Mutating a minibinder against the endonuclease RuvC

The target is the bacterial crossover junction endodeoxyribonuclease RuvC: MVIIGIDPGTTAIGYGVIEKNGAALKPLAYGVIETSGNQAEKLMEVDRRVAELIKKYKPELAAVETLYFSTNKKTAIAVAEARGVITLAVKRAGIRLMEFSPNNVKSVVTGDGQADKQAVEKIVCLTLNIKKFGARDDAADALALAIRGAAERIVVSD

The starting design is a 70-residue minibinder: MRMRFGEIGDLTAIALENSDGDRVSVHVRDRRTGTLYKANLPYEDVREAMSDDEEAFEELARRVYEELSQ

The predicted pose of the binder on its target:
């Protein structure tokens, strides 16, 4: 079973793709999507890059972060727009979409809903057997989302 | 927030003290199978493993593995 986690941040969109075989988890890909230009150009690139990941890895489940209120209105709008594009790309591909809060992801993955970024990254790397991470924390957050999605019990009757 | 990390034979382990300081999450990966074992324990039960006591940390990791891998 292949799971993709996508974390739309303010400056970059983290992605993490994992494979689940029984209790074992394996990383397939992870990184960040960086965009430039006006908002329409950024959203076009997000759509293109997400579609490429879907085509290459054929995930059966996509995990995204639940949208929250933000104190920065401009940032919140940009994140919501990117998240809308990601959601549409996932649903158009017929992939099951699940949403998780940041605290739930941290609680399930680390055992501490208030874990800091260093703890999240360390435990993600332990979970996936990543020796040298080398990527931005946006990618670690996206991998944590994928791990959280992998822990969910999937009802196959759908 | 206090965290321990180590390799113990075929095991790789992390112990993470939660933000409230009363519990410890122990994550043990068996490098042979790729299986991850997890336990959540009262801090008082694992206090020495969270200190500089390397042997206590190794014993905690092995115990979690042995209890959950059966």
């Amino acid at each position: 079973m292949v799971i993709i986690g996508i974390d739309p941040g303010t400056t970059a969109i983290g992605y993490g793709v994992i494979e689940k075989n029984g209790a074992a988890l394996k990383p397939l890909a992870y990184g960040v999507i960086e965009t430039s230009g006006n908002q329409a150009e950024k959203l076009m690139e997000v759509d293109r890059r997400v579609a490429e990941l879907i085509k290459k890895y054929k995930p059966e489940l996509a995990a995204v972060e639940t949208l929250y209120f933000s104190t920065n209105k401009k940032t919140a709008i940009a994140v919501a727009e990117a998240r809308g594009v990601i959601t549409l790309a996932v649903k158009r591909a017929g992939i099951r979409l699940m949403e998780f809060s940041p605290n739930n992801v941290k609680s399930v993955v680390t055992g501490d809903g208030q874990a800091d970024k260093q703890a999240v990254e360390k435990i993600v790397c332990l979970t996936l057997n990543i020796k040298k991470f080398g990527a931005r924390d946006d990618a670690a957050d996206a991998l944590a989302l994928a791990i959280r999605g992998a822990a969910e019990r999937i009802v196959v009757s759908d | 927030m206090r965290m321990r990390f180590g390799e113990i034979g075929d095991l790789t382990a992390i112990a993470l003290e939660n933000s409230d300081g009363d519990r410890v999450s122990v994550h043990v990966r068996d490098r042979r199978t790729g299986t991850l074992y997890k336990a959540n324990l009262p801090y008082e039960d694992v206090r020495e493993a969270m200190s500089d006591d390397e042997e206590a940390f190794e014993e905690l990791a092995r115990r979690v593995y042995e209890e959950l891998s059966q």

The binder lays four strands across a largely helical site. Target residues Ala119, Ile123 and Leu126 offer a nonpolar surface beside Lys122, while the backbone of Val108 and Thr110 and a loop carrying Asp112 and Gln114 offer hydrogen-bond partners. Residues numbered above 100 are the target's; the others are the binder's unless marked otherwise.

None of these binders has been made or assayed, and all structures and binding effects are predictions. Each step mutates the current lead, the best design so far, which at first is the starting design.

Step 1. Leu16 rests against Thr110 and Ala119, while His27 touches Thr110 and Ile123 and hydrogen-bonds to the Thr110 backbone. Do Leu16Phe and His27Met make the binder stickier?

Result: No, it is predicted to be far less sticky, and the starting design stays. No reliable binding arrangement emerges. Methionine cannot replace histidine's hydrogen bond and phenylalanine may crowd its neighbours, so either could be responsible.

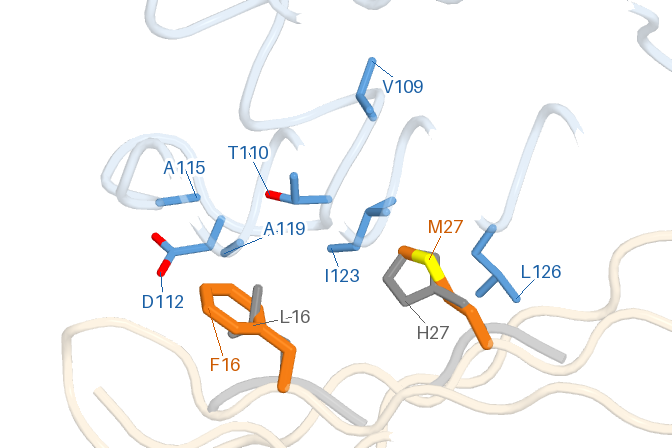
His27Met and Leu16Phe near Thr110, Ala119 and Ile123, with old side chains gray, new ones orange and target residues blue. These views use one predicted model apiece and draw its polar contacts as dashes; only those that persist from model to model count as bonds in the text.

Step 2. Thr12 in the second strand touches Leu126, and Ser19 in a loop hydrogen-bonds to Asp112 and touches Gln114. Might Thr12Glu and Ser19Thr make this a weaker binder?

Result: Not weaker; predicted to be far stronger, in fact, and both mutations enter the current lead. Glu12 forms a salt bridge with Lys131, while Thr19 keeps serine's contacts. The new charge pair is a plausible cause, though neither mutation is tested alone.

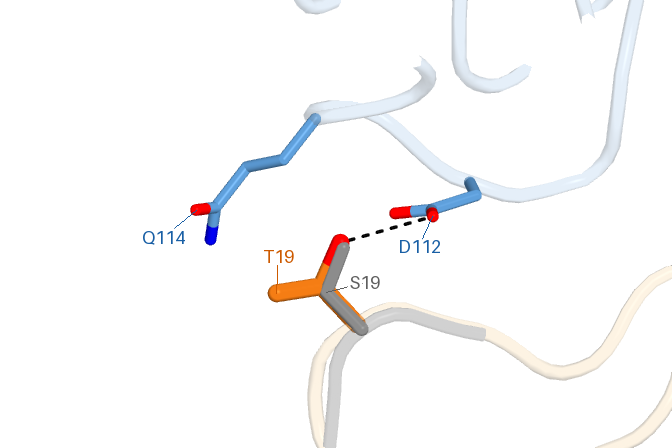
Ser19Thr beside target residues Asp112 and Gln114.

Step 3. Ile14 in the second strand nestles among Lys122, Ile123 and Leu126, and Ser25 in the third hydrogen-bonds to the Thr110 backbone. What is the verdict on Ile14Leu with Ser25Asp: tighter, looser or the same?

Result: Much looser, by prediction, so neither is kept. The binder can no longer be placed with confidence. Leucine may fit the patch poorly, or aspartate may bring a negative charge too near backbone oxygens and Asp112.

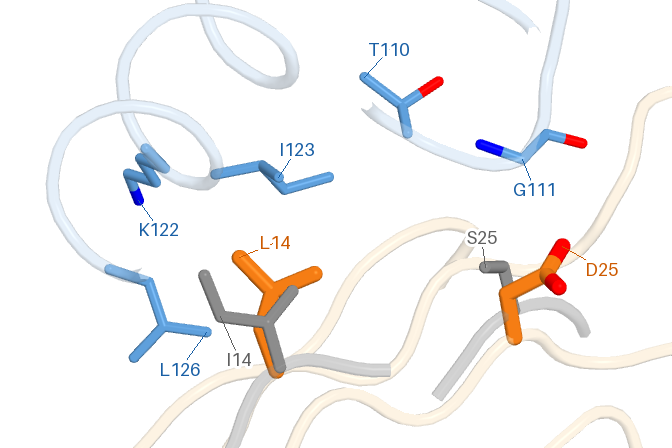
Ile14Leu and Ser25Asp with Thr110, Gly111, Ile123 and Leu126.

Step 4. Loop residue Asn18 touches Asp112, and Leu36 in the fourth strand lies against Leu126 and Thr127. Do Asn18Asp and Leu36Met make the binder stickier?

Result: No, about equally sticky in the prediction, and the current lead stands. Both new residues keep the old partners, as their similar sizes would suggest, although Arg29 loses a hydrogen bond to the Leu126 backbone.

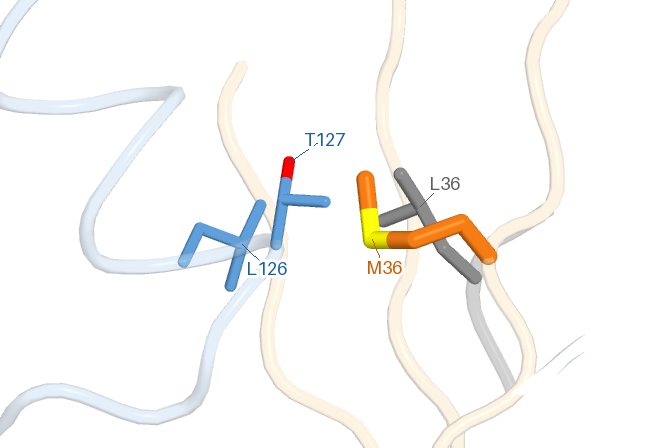
Leu36Met beside Leu126 and Thr127.

Step 5. Ser25 hydrogen-bonds to the Thr110 backbone, and Thr35 in the fourth strand only grazes the target's Ala23. Would Ser25Ile and Thr35Val weaken binding?

Result: No, predicted binding is stronger, and both are carried forward. Ile25 gives up the hydrogen bond and settles against Gly111, while Val35 makes fuller contact with the target's Ala23. Nonpolar side chains probably suit these small target residues, but the credit cannot be divided.

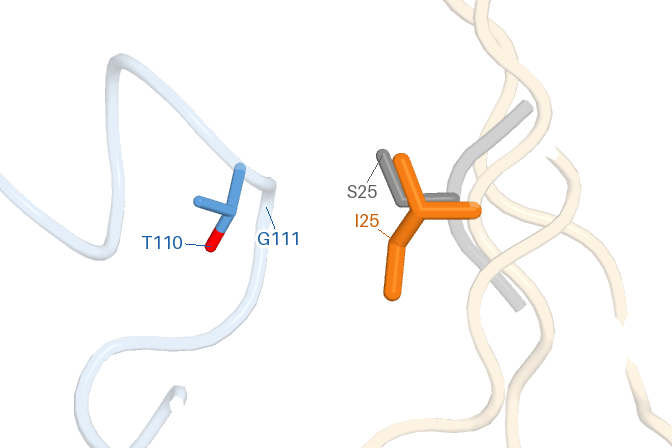
Ser25Ile beside Thr110 and Gly111.

Step 6. Met1, at the chain's tip, brushes Asp112, Ala115, Asp116 and Ala119. Lys38 in the fourth strand hydrogen-bonds to the Val108 backbone. Is binding tighter, looser or the same with Met1Phe and Lys38Tyr?

Result: Far looser, as computed, and both are dropped. There is no dependable complex to inspect. Rigid tyrosine may be unable to reach the backbone oxygen as flexible lysine does, though Phe1 could also contribute.

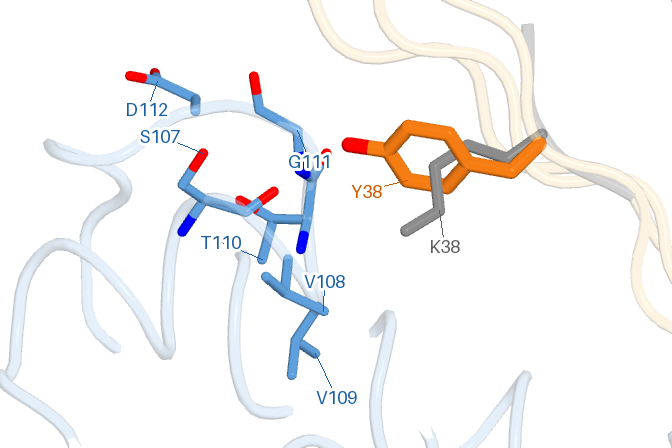
Lys38Tyr near Val108, Val109 and Thr110, with the variant laid onto the earlier design's pose.

Step 7. Ile25 sits against Gly111. Further along the third strand, Arg29 touches Leu126 and Asn129 and hydrogen-bonds to the latter. Do Ile25Asp and Arg29His make the binder stickier?

Result: No, much less sticky in the model, which finds no convincing placement. The current lead stays. Aspartate at position 25 again accompanies a large loss, suggesting that its charge is unwelcome, but losing arginine may also matter.

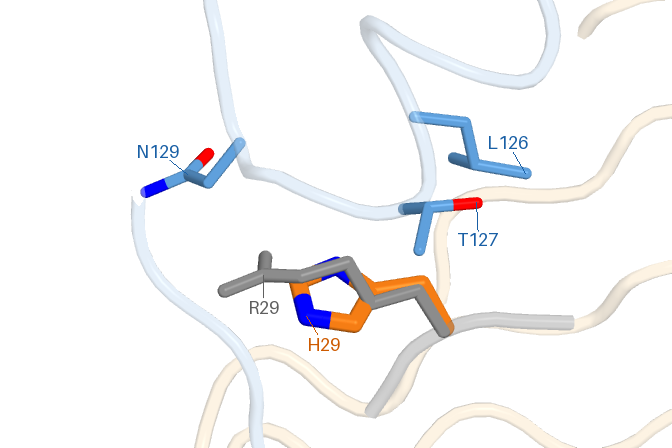
Arg29His near Leu126, Thr127 and Asn129, with the variant overlaid on the earlier design's pose.

Step 8. Met1 still skims the target around Ala115, and Lys38 bonds to the Val108 backbone. Might Met1Leu and Lys38Met make a weaker binder?

Result: Yes, predicted to be far weaker, with no trustworthy binding arrangement, so neither is kept. Methionine resembles lysine in shape but lacks its charged, hydrogen-bonding amine. That points to the amine as important, with the caveat that position 1 changes too.

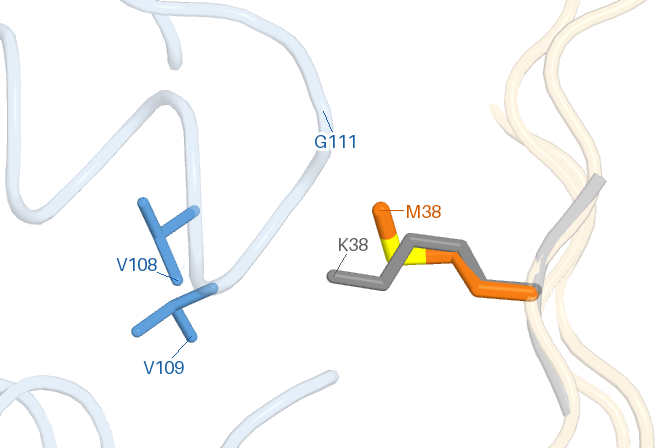
Lys38Met near Val108, Val109 and Gly111, with the variant laid onto the earlier design's pose.

Step 9. Ile25 contacts Gly111, and Arg29 contacts Leu126 and Asn129. What is the verdict on Ile25Thr with Arg29His: tighter, looser or the same?

Result: Looser, by prediction, and the current lead holds. Thr25 still meets Gly111, and His29 keeps arginine's neighbours without its hydrogen bond. Val35 gains the target's Ala24, but Arg31 comes near the like-charged Lys131. The lost bond and this repulsion may both cost something. Step 7 differs only at position 25, so threonine appears better tolerated there than aspartate.

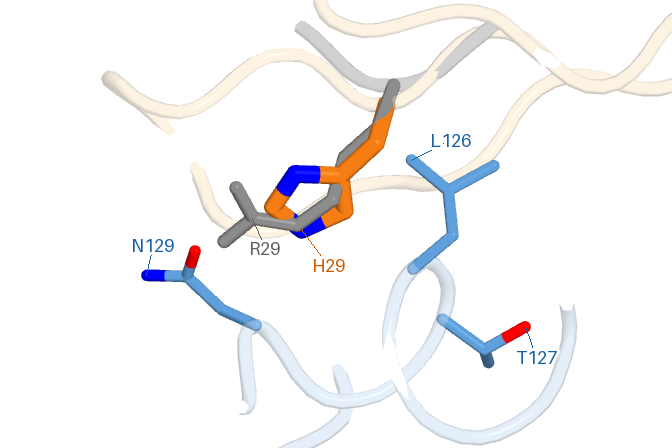
Arg29His beside Leu126, Thr127 and Asn129.

Step 10. Met1 makes only glancing contacts, and Asn40 in the fourth strand has no consistent target partner. Do Met1Pro and Asn40Thr make the binder stickier?

Result: No, about equally sticky as modelled, and neither is adopted. Neither new residue holds a target contact. Met1 therefore seems dispensable, which makes the loss of Lys38 the likelier cause in steps 6 and 8.

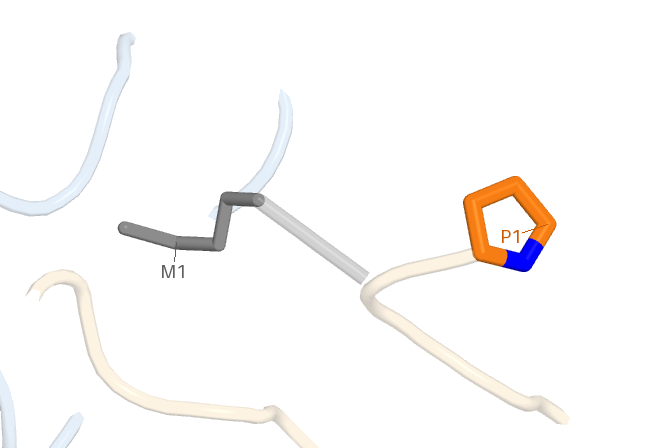
Met1Pro, with the old binder laid onto the new pose and no target residue near enough to draw.

Step 11. Ile14 lies among Lys122, Ile123 and Leu126, while Arg29 touches Leu126 and bonds to Asn129. Would Ile14Val and Arg29Gln weaken binding?

Result: Yes, predicted binding is weaker, and both are set aside. Val14 keeps the same neighbours. Gln29 still touches Leu126 but trades Asn129 for hydrogen bonds to the Leu126 and Thr127 backbone. Phe5 now meets Lys122, Glu12 meets Leu126, and Arg31 again approaches Lys131. Valine's smaller volume or that repulsion may outweigh the added contacts.

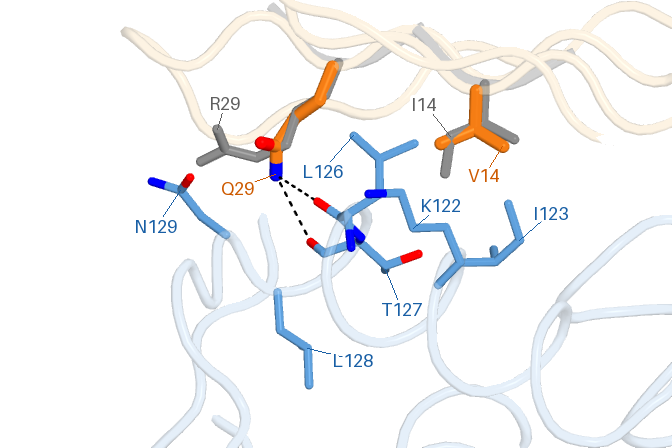
Arg29Gln and Ile14Val with Lys122, Ile123, Leu126, Thr127 and Asn129.

Step 12. His27 bonds to the Thr110 backbone and leans on Ile123, and Arg29 spans Leu126 and Asn129. Is binding tighter, looser or the same with His27Ala and Arg29Tyr?

Result: Far looser in the prediction, leaving the current lead in place. The bound arrangement is uncertain. Alanine removes both a ring and a hydrogen bond, probably leaving a gap, while tyrosine's share is unknown.

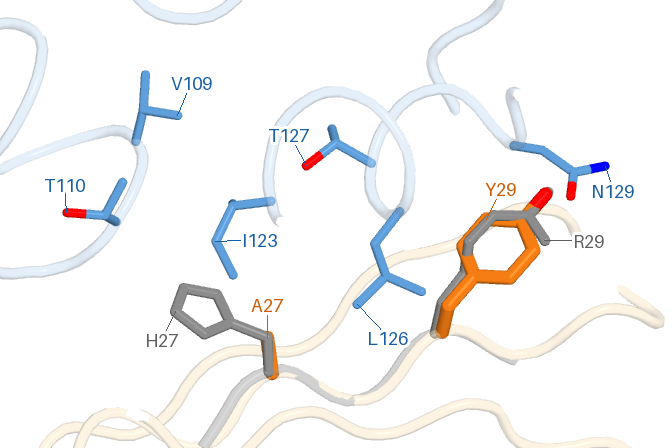
Arg29Tyr and His27Ala with Thr110, Ile123, Leu126 and Asn129.

Step 13. Neither Phe5 in the first strand nor Arg31 in a loop has a lasting target contact. Do Phe5Glu and Arg31Ala make the binder stickier?

Result: Yes, it is predicted to be stickier, and this becomes the current lead. Glu5 forms a salt bridge with Lys122, Glu12 gains contact with Leu126, and Ala31 has no regular partner. Both mutations make the binder more negative, which plausibly suits the target's lysines, so either or both may help.

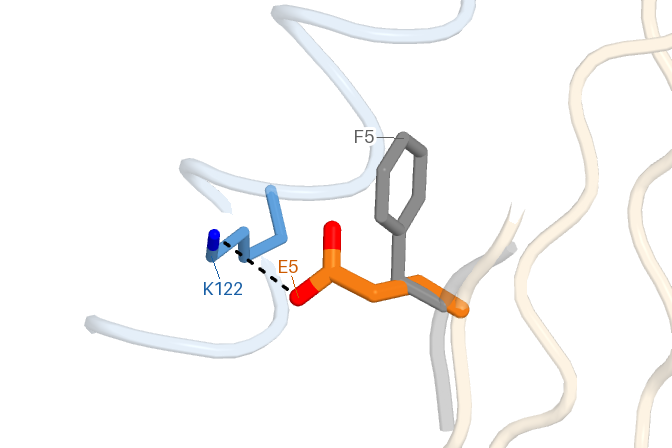
Phe5Glu beside Lys122.

Step 14. Thr19 hydrogen-bonds to Asp112 and the Gln114 backbone, and Leu36 rests on Leu126 and Thr127. Might Thr19Arg and Leu36Phe make a weaker binder?

Result: Yes, far weaker as computed, so both are discarded. Arg19 still touches Gln114 but keeps only the backbone hydrogen bond to Asp112. Phe36 touches Thr127 and the target's Leu25, and both it and Glu12 lose Leu126. The missing bonds or the bulky ring could explain the drop.

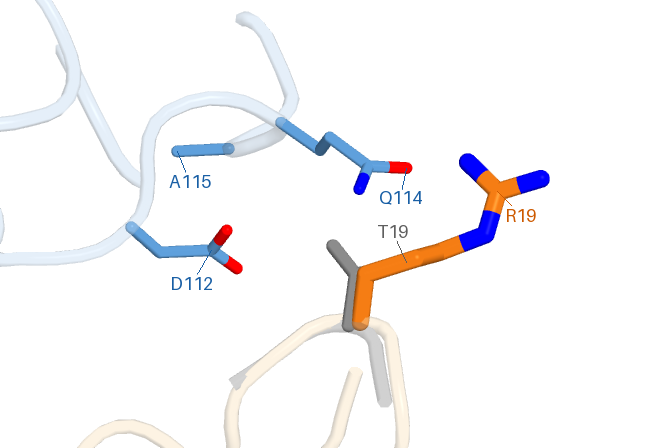
Thr19Arg beside Asp112, Gln114 and Ala115.

Step 15. Thr19 again starts out bonded to Asp112 and Gln114, with Leu36 against Leu126 and Thr127. What is the verdict on Thr19Lys with Leu36Ser: tighter, looser or the same?

Result: About the same, by prediction, and the current lead is retained. Lys19 loses the same bonds as Arg19, and Ser36 scarcely reaches Thr127. The contacts do not explain why this costs so little, but the comparison suggests that phenylalanine's bulk is the larger problem in step 14.

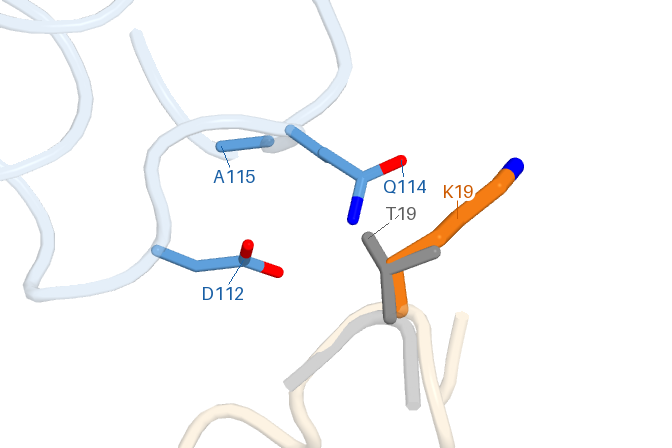
Thr19Lys beside Asp112, Gln114 and Ala115.

Step 16. Met1 now rests on Ala115, and His27 touches Thr110 and Ile123 while bonding to the Thr110 backbone. Do Met1Tyr and His27Ile make the binder stickier?

Result: No, it is expected to be far less sticky, and neither is kept. Tyr1 finds no stable partner. Ile27 touches Ile123 and Leu126 but leaves Thr110. Glu12 and Leu36 lose Leu126, and Val35 loses the target's Ala23. Together with steps 1 and 12, this suggests that histidine seats the sheet in a way nonpolar replacements cannot.

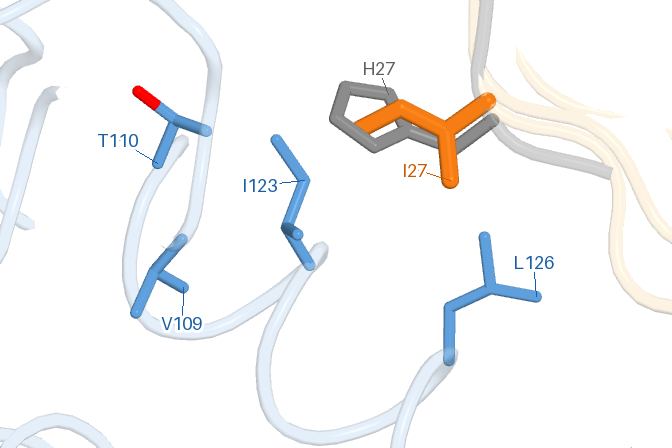
His27Ile among Val109, Thr110, Ile123 and Leu126.

Step 17. Glu7 in the first strand just reaches Lys131, and loop residue Asp20 grazes Gln114. Would Glu7Phe and Asp20Arg weaken binding?

Result: Not weaker, just about equivalent in the prediction, so the current lead stays. Phe7 only brushes Lys131, and Arg20 has no persistent contact. Removing these acids costs little, suggesting that the placement of charge matters more than the total.

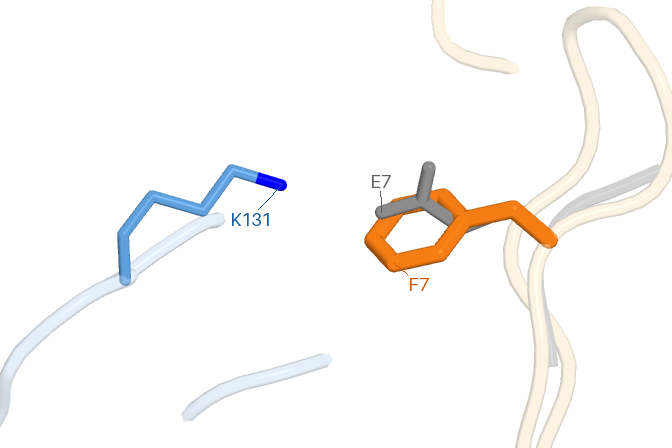
Glu7Phe near Lys131.

Step 18. Ile14 sits among Lys122, Ile123 and Leu126, and Arg29 lies along Leu126 and Asn129. Is binding tighter, looser or the same with Ile14Ser and Arg29Phe?

Result: Much looser, as modelled, and both are rejected. Ser14 hardly reaches Ile123 and Leu126, whereas Phe29 keeps arginine's neighbours. Glu5 gains packing against Lys122, but the hydrogen bonds from Thr19 to the Gln114 backbone and His27 to the Thr110 backbone disappear. Losing nonpolar bulk at position 14 probably unsettles the interface, though Phe29 may contribute.

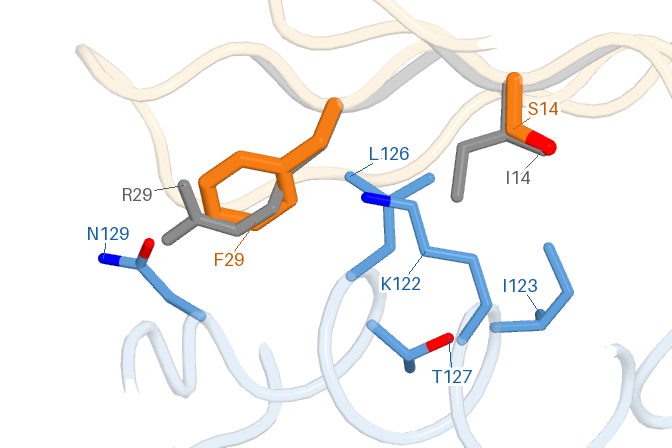
Arg29Phe and Ile14Ser with Lys122, Ile123, Leu126 and Asn129.

The best design overall comes from step 13 and is predicted to bind far better than the start. It carries Phe5Glu, Thr12Glu, Ser19Thr, Ser25Ile, Arg31Ala and Thr35Val.

Its sequence is: MRMREGEIGDLEAIALENTDGDRVIVHVRDARTGVLYKANLPYEDVREAMSDDEEAFEELARRVYEELSQ

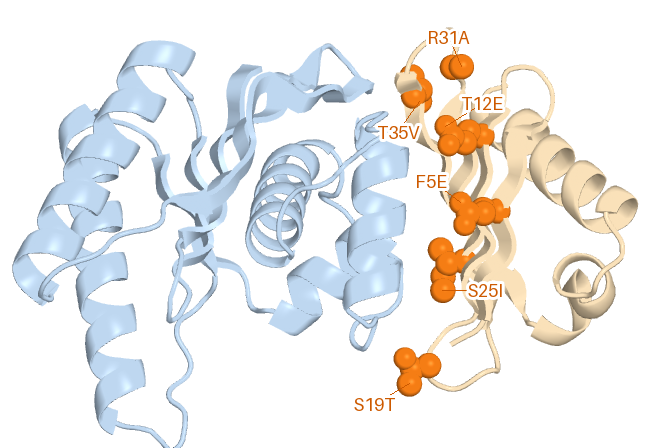
The whole final complex, with the target pale blue, the binder pale orange and side chains that differ from the start as orange spheres.

Because the mutations come in pairs, what this target wants at any one position is an inference. The predictions favor a nonpolar centre, with Ile14 against Ile123 and Leu126, and Met3 and Leu16 against Ala119. Around it they favor His27 and Lys38 hydrogen-bonding to the target backbone, and the long Arg29 beside Leu126 and Asn129. At the edges they favor glutamates at positions 5 and 12, paired with Lys122 and Lys131, and branched nonpolar residues at 25 and 35, facing the target's Gly111 and Ala23. Threonine suits position 19, though lysine appears tolerated, and a small neutral residue suits 31.

The predictions argue against aspartate at position 25, a smaller or differently branched residue at 14, an aromatic ring at 36, and the replacements tried for His27, Arg29 and Lys38. Positions 7, 18, 20 and 40 appear more forgiving.